A nanobody against a RelE/ParE family toxin

How does a binder cover a helical surface where aromatic rings and a methionine lie among acidic side chains? The greasy groups favor burial, while the carboxylates pay for losing water unless they find polar partners. That is the problem at this site on a type II toxin-antitoxin system RelE/ParE family toxin from Bacteroidota.

The target sequence: MDYIIEFADKAQFELFDGWSWYEMQQTGLGNRFEDEVYKKIEQVRKNPLFYMVVGKHRQANTEVFPYVIVFRIEKKRNVIWIASIFHTSRHPKRKNR

The starting nanobody: QVQLQESGGGSVQAGGSLTLSCAASGYTDSIDIMGWFRQAPGKENEGVAAIDWNNGKPTYADSVKGRFTISRDNAKDTVYLRMNSLKPEDTAIYYCASRVKESSWGGRTGYWGQGTQVTVSS

The predicted pose of the binder on its target:
Amino acid sequence: MDYIIEFADKAQFELFDGWSWYEMQQTGLGNRFEDEVYKKIEQVRKNPLFYMVVGKHRQANTEVFPYVIVFRIEKKRNVIWIASIFHTSRHPKRKNR
Amino acid sequence: QVQLQESGGGSVQAGGSLTLSCAASGYTDSIDIMGWFRQAPGKENEGVAAIDWNNGKPTYADSVKGRFTISRDNAKDTVYLRMNSLKPEDTAIYYCASRVKESSWGGRTGYWGQGTQVTVSS
Repeated sequence: MDYIIEFADKAQFELFDGWSWYEMQQTGLGNRFEDEVYKKIEQVRKNPLFYMVVGKHRQANTEVFPYVIVFRIEKKRNVIWIASIFHTSRHPKRKNR
Repeated sequence: QVQLQESGGGSVQAGGSLTLSCAASGYTDSIDIMGWFRQAPGKENEGVAAIDWNNGKPTYADSVKGRFTISRDNAKDTVYLRMNSLKPEDTAIYYCASRVKESSWGGRTGYWGQGTQVTVSS
């Protein structure tokens, strides 16, 4: 469907923070990170129900970078709400935190 | 392309204040976020503050909430970081960064400046 993508303030900041970290490691790497995040977001927009439900949200993993996109579908507004974009190594979900 | 120029860094005593500014030039029509990140000696860099270019809404790292304020001048493609109640832990090189939309949904490009040193003495 033609959902509109909106970002929570937290997700916008997390994307900015992630960009800055990778870009400092290697010029251009932050841009690659953002490209991967937006590519995954487009996959989510096209097929949001494909992704596993976790609580009131769904989760999608980026392909190359170790990040999780947390989102929900707000059908009445025709919006996919991006609630968070976090690094898996620093988040305990894999380790049951 | 977008070019970013930081200014306003310097040395202050703990408890003092500084205001950093960052002017964007070039293809600035598609800026969607601007902000600051910093790197202290021997530490990983961290995001400090960002402002959404469409709605002006600021966001902050927890370590600076209540002390730092990011704002923008809509007419000049300029952001400011007012830093109050500075601590020695705020000593770092501060970099301005912007993210621009390249075209439809498909691309984003980030730019960052050369950095400006902030030193806070105890």

Every structure here is computed, and every effect is a prediction rather than a measurement. Numbering runs sequentially along each chain, without an antibody scheme.

At the start, the binder's framework residues Phe37 and Trp112 lie against target Trp19 and Met24. Its CDR2 loop meets target Asp9, Phe13 and Phe16, and CDR3 reaches target Asn31, Glu34 and Tyr38. Each mutant is made from the current lead, the best binder so far, and compared with it.

Q: In CDR1, Ile33 grazes target Gln12 and Phe16, and in CDR3, the Gly110 backbone hydrogen-bonds to target Asn31. Is a mutant with Ile33Gln and Gly110Phe going to bind worse?

A: No, about equally, by prediction, so the lead stays. Gln33 remains marginal, while Phe110 keeps the backbone bond and rests on target Trp19 and Glu34. Binder Tyr95 loses contact with target Met24. Gains and losses may cancel.

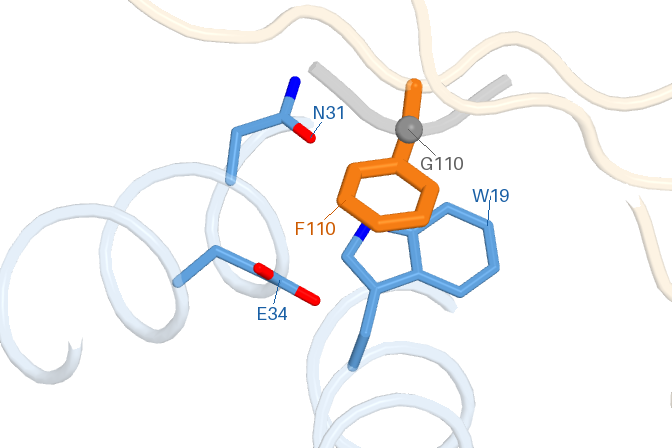
Gly110Phe, with the old residue gray, the new one orange, and target Trp19, Asn31 and Glu34 blue. Dashes in these pictures mark polar contacts in a single prediction; the text goes by what most predictions agree on, which may be fewer bonds.

Q: Thr59 in CDR2 sits against target Asp9 and Phe13, and Arg108 in CDR3 against target Tyr38. Are Thr59Tyr and Arg108Val together harmful or helpful?

A: Harmful, the model predicts. It cannot place this mutant reliably, and neither change can be blamed alone.

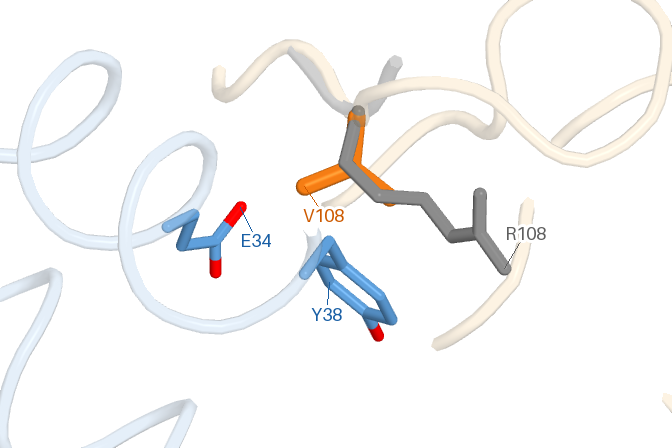
Arg108Val, laid onto the earlier pose, with target Glu34 and Tyr38.

Q: Thr59Ser removes just a methyl group beside target Asp9 and Phe13. Does it give the target a stronger partner?

A: No, a weaker one is predicted, with no dependable pose. Serine keeps the hydroxyl, which suggests that the methyl supplies useful packing.

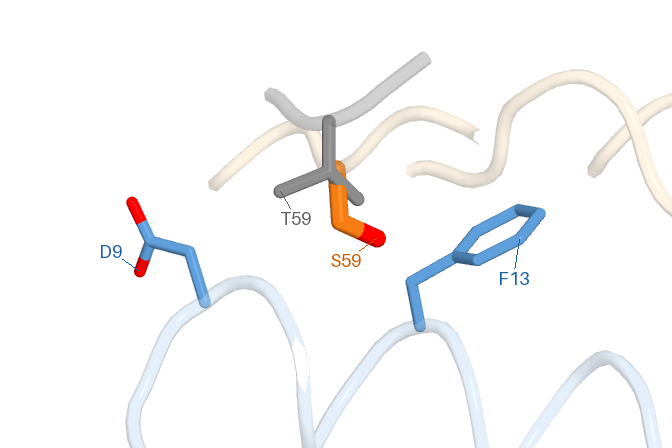
Thr59Ser beside target Asp9 and Phe13.

Q: Trp105 in CDR3 leans on target Glu42. Would Trp105Lys bind more weakly or more strongly?

A: Probably neither; predicted binding is roughly equal, and tryptophan stays. The lysine finds no lasting partner on the target, so the ring's contact seems to be worth little.

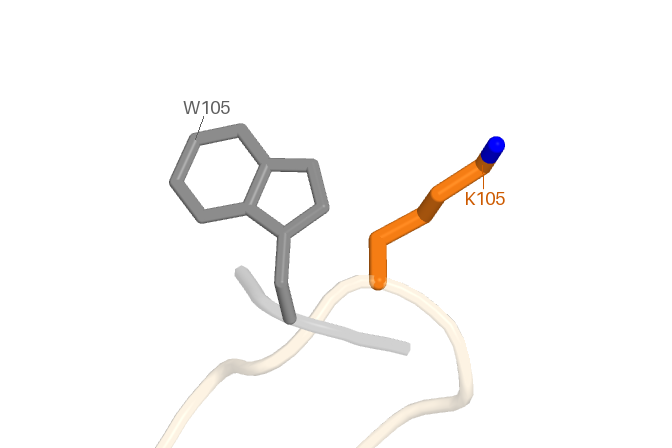
Trp105Lys, with the old binder laid onto the new pose.

Q: Lys57 in CDR2 touches target Asp9 and forms a salt bridge with it. If we keep only changes that improve binding, does Lys57Asp qualify?

A: It qualifies; predicted binding goes up, and Asp57 joins the current lead. Two negative charges now sit close together where the salt bridge was, so the contacts do not explain the gain.

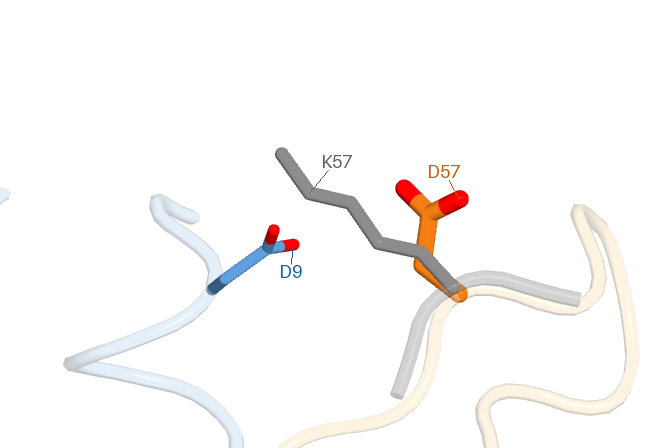
Lys57Asp beside target Asp9.

Q: Ile33 skims target Phe16, and Gly110 has its backbone bond to target Asn31. What do Ile33Gln and Gly110Ala together do to affinity?

A: They lower predicted affinity sharply and leave the pose uncertain. Gln33 was tolerated alongside Phe110, which casts suspicion on alanine without isolating it.

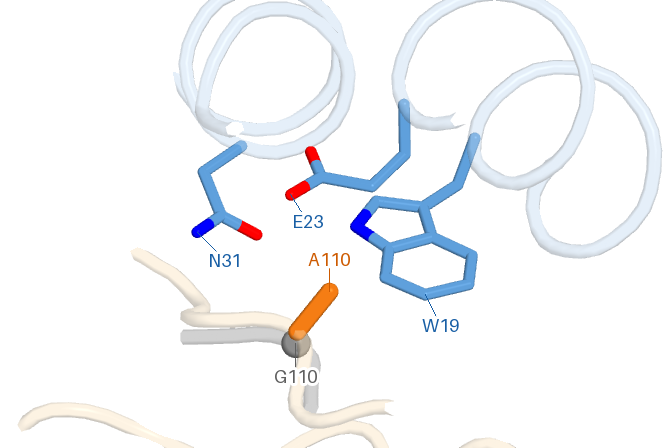
Gly110Ala, laid onto the earlier pose, with target Trp19, Glu23 and Asn31.

Q: Arg108 lies against target Tyr38. Is Arg108Lys, which keeps the charge, going to bind worse?

A: Yes, far worse in the prediction, although lysine still touches that tyrosine. Arginine's flat guanidinium group may suit an aromatic neighbor in a way that lysine's compact amine does not.

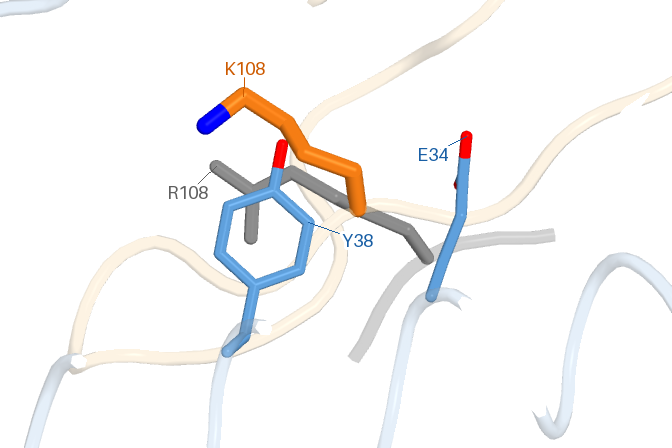
Arg108Lys with target Glu34 and Tyr38.

Q: Thr109 in CDR3 only brushes target Asn31. Does Thr109Gln harm or help the complex?

A: Neither; it is modelled as roughly neutral and is not kept. Glutamine makes the same glancing contact, so this side chain probably contributes little.

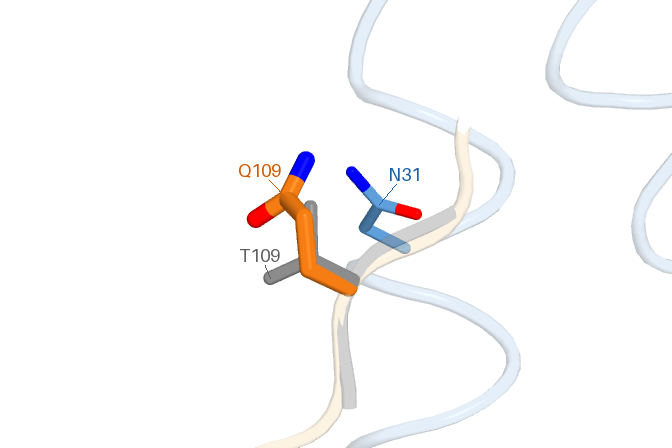
Thr109Gln near target Asn31.

Q: Return to Thr59, on target Asp9 and Phe13, and Arg108, on target Tyr38. Do Thr59Lys and Arg108Met make a stronger partner?

A: No, a much weaker one is predicted, and its placement is unresolved. Any attraction between lysine and target Asp9 apparently fails to make up for what the two original side chains supply.

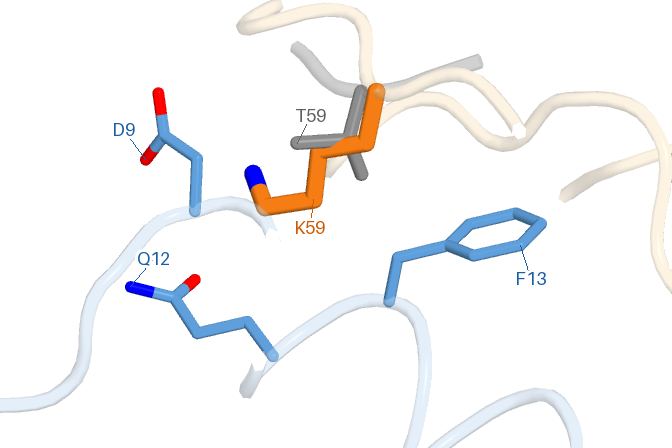
Thr59Lys with target Asp9, Gln12 and Phe13.

Q: With Asp57 now nearby, Thr59 still meets target Asp9 and Phe13. Would Thr59Ser bind more weakly or more strongly in this setting?

A: More weakly, most likely, as computed before. This time we can see serine keeping target Phe13 but losing Asp9, which supports a packing role for the methyl.

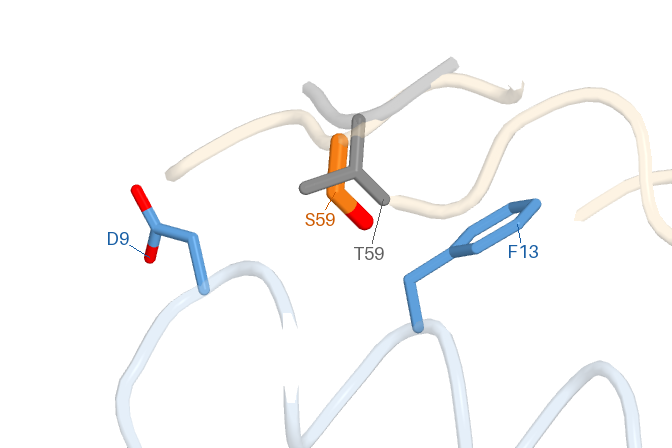
Thr59Ser with target Asp9 and Phe13.

Q: Gly35 in CDR1 is just within reach of target Phe16. Does Gly35Val qualify as an improvement?

A: It doesn't; predicted binding falls steeply. Valine presses on that ring and the binder shifts. Its Arg99 gains target Phe16 and its Trp105 gains target Phe7 and Glu42, but its Asn45 loses target Ser20 and Trp21, and its Gly47 loses a backbone bond to target Asp17. The added bulk seems to lever the framework away.

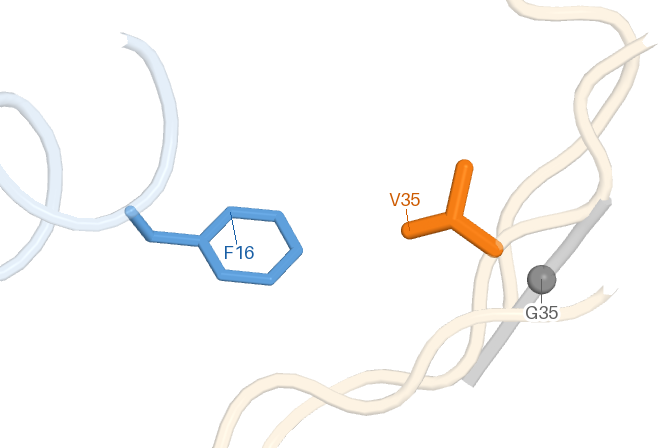
Gly35Val near target Phe16, with the old binder laid onto the new pose.

Q: Arg108Met alone swaps the arginine on target Tyr38 for a long, neutral chain. What does that do to affinity?

A: It lowers the predicted affinity, though methionine still reaches the tyrosine. Since lysine also falls short, neither charge nor length alone appears to replace arginine.

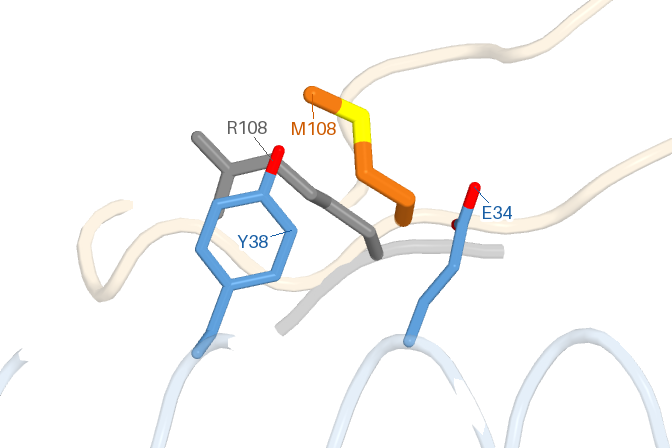
Arg108Met with target Glu34 and Tyr38.

Q: Gly110 holds target Asn31 through its backbone. Is Gly110Lys going to bind worse?

A: Yes, far worse by prediction, with no trustworthy pose. Target Glu34 is nearby, but perhaps lysine cannot pair with it without burying charge beside target Trp19.

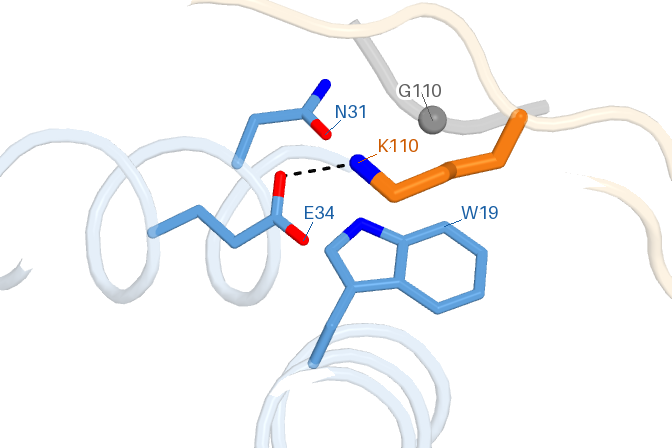
Gly110Lys with target Trp19, Asn31 and Glu34.

Q: Gly110Ala adds only a methyl to that same partner of target Asn31. On its own, is it harmful or helpful?

A: Very harmful in the model, which finds no settled arrangement. Alanine is thus enough to account for the earlier loss with Ile33Gln. It may sacrifice glycine's backbone freedom while offering little in return.

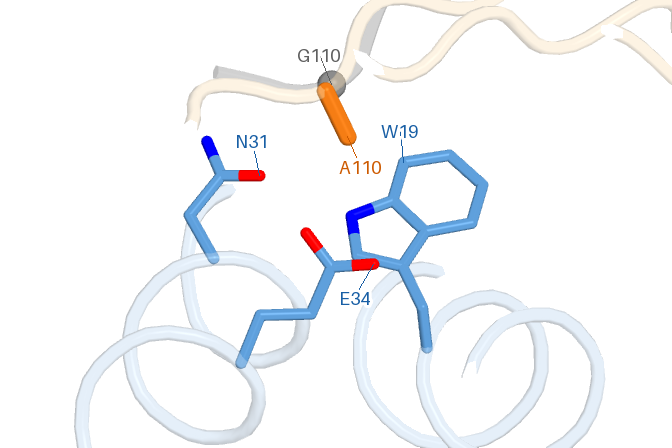
Gly110Ala with target Trp19, Asn31 and Glu34.

Q: Gly35 makes only faint contact with target Phe16. Does Gly35Arg give the target a stronger partner?

A: No, a far weaker one is expected, and its position is unclear. Taken with valine, this suggests that the target's ring needs the space glycine leaves.

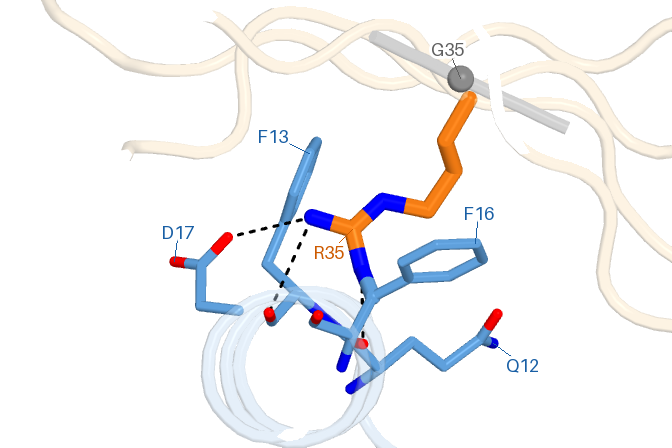
Gly35Arg with target Gln12, Phe13, Phe16 and Asp17.

Q: In CDR3, Ala97 nestles against target Phe16 and Trp19, while Tyr111 grazes that tryptophan. Would Ala97Val with Tyr111Met bind more weakly or more strongly?

A: Much more weakly, the prediction says, without a reliable pose. Valine may crowd the two rings, but losing the tyrosine could matter too.

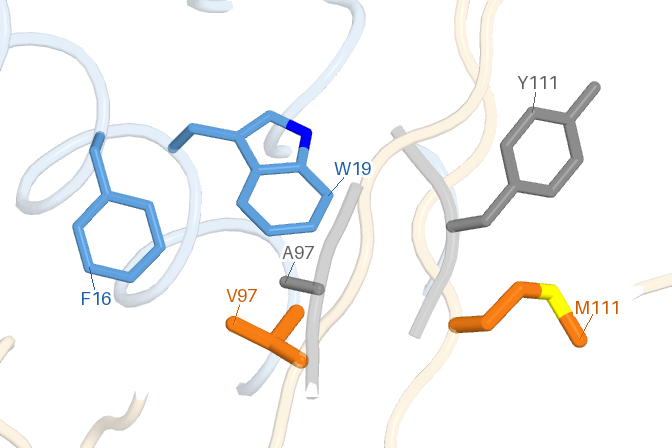
Ala97Val and Tyr111Met with target Phe16 and Trp19.

Q: Now take Gly110Phe alone, at the backbone link to target Asn31. Does it qualify as an improvement?

A: It does; predicted binding rises, and this becomes the current lead. Phe110 keeps the link and packs against target Phe16, Trp19 and Glu34. Binder Phe37 also gains target Phe16, and binder Trp112 hydrogen-bonds to target Glu23. Aromatic packing plausibly repays the loss of glycine. The earlier neutral mutant differs at both 33 and 57, so either could have masked the benefit.

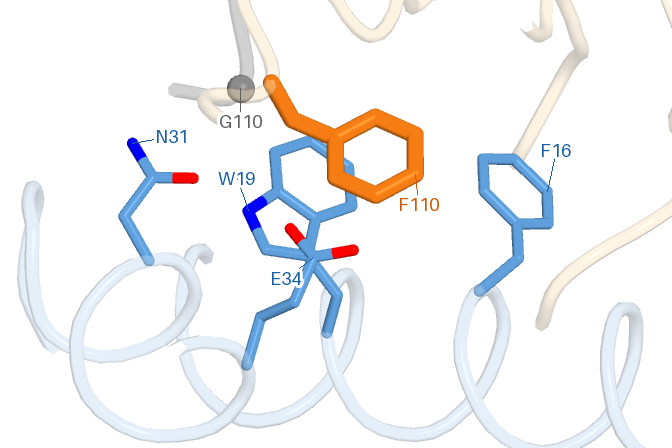
Gly110Phe with target Phe16, Trp19, Asn31 and Glu34.

Q: Phe110 contacts target Phe16, Trp19 and Glu34, with its backbone on target Asn31. What does Phe110Thr do to affinity?

A: It lowers computed affinity greatly, and the pose becomes doubtful. Threonine gives up the ring, and its branch next to the backbone may fit poorly.

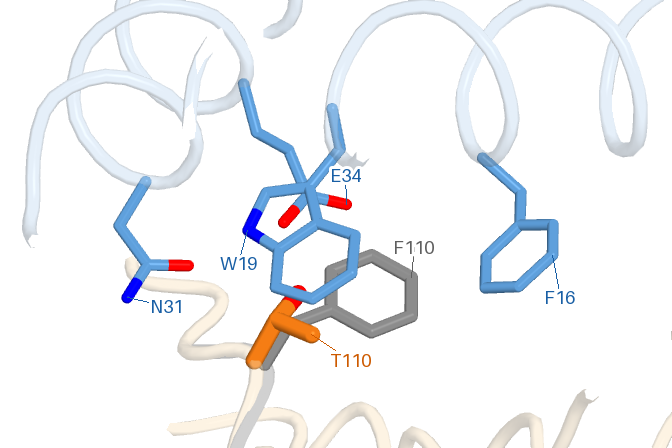
Phe110Thr, laid onto the earlier pose, with target Phe16, Trp19, Asn31 and Glu34.

Q: Ile33 hardly reaches target Gln12, while Phe110 rests on target Phe16, Trp19 and Glu34. Do Ile33Leu and Phe110Ser make a stronger partner?

A: Yes, a stronger one is predicted, and both changes are kept. Leu33 packs against target Gln12 and Phe16. Ser110 touches target Trp19, bonds through its backbone to target Asn31 and Glu34, and adds a side-chain hydrogen bond to that glutamate. Binder Asp52 and Arg99 gain hydrogen bonds to target Gln12, Arg99 trades its salt bridge with target Glu34 for packing, and binder Phe37 lets go of target Phe16. Leucine may take over covering the ring while unbranched serine satisfies the carboxylate, but neither change is tested alone.

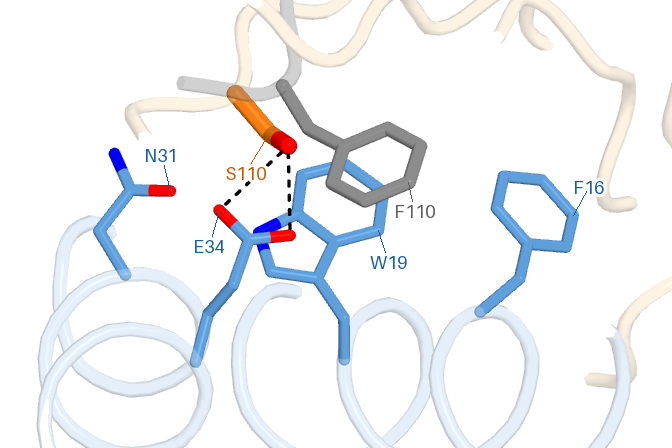
Phe110Ser with target Phe16, Trp19, Asn31 and Glu34.

This mutant is the best overall. It differs from the start by Ile33Leu, Lys57Asp and Gly110Ser, and is predicted to bind far better, with a confidently modelled interface.

Its sequence: QVQLQESGGGSVQAGGSLTLSCAASGYTDSIDLMGWFRQAPGKENEGVAAIDWNNGDPTYADSVKGRFTISRDNAKDTVYLRMNSLKPEDTAIYYCASRVKESSWGGRTSYWGQGTQVTVSS

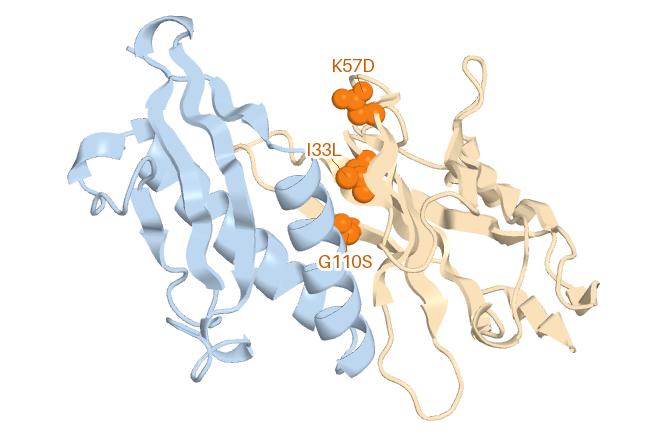
The final complex, with the target pale blue, the binder pale orange, and side chains that differ from the start as orange spheres.

So what does this target want? The predictions favor a nonpolar cover for its Phe16, Trp19 and Met24, supplied by binder Leu33, Phe37, Ala50, Tyr95, Ala97 and Trp112. Hydrogen bonds surround that cover, from binder Glu44, Asn45 and Gly47 to target Trp21, Ser20 and Asp17, and from binder Asp52 and Arg99 to target Gln12.

In the binder's loops, they favor glycine at 35 to leave room for target Phe16, threonine at 59 against target Asp9 and Phe13, and arginine at 108 on target Tyr38. Aspartate is preferred to lysine at 57, for no evident reason. Position 110 does best with a side chain that adds to its backbone bond, either phenylalanine for packing or, together with Leu33, serine for hydrogen bonding. Positions 105 and 109 tolerate the changes tried.

The predictions argue against bulk at 35, against alanine, lysine or threonine at 110, and against pairing Val97 with Met111. They also discourage trusting a swap because it looks conservative, since serine at 59 and lysine at 108 both cost predicted binding.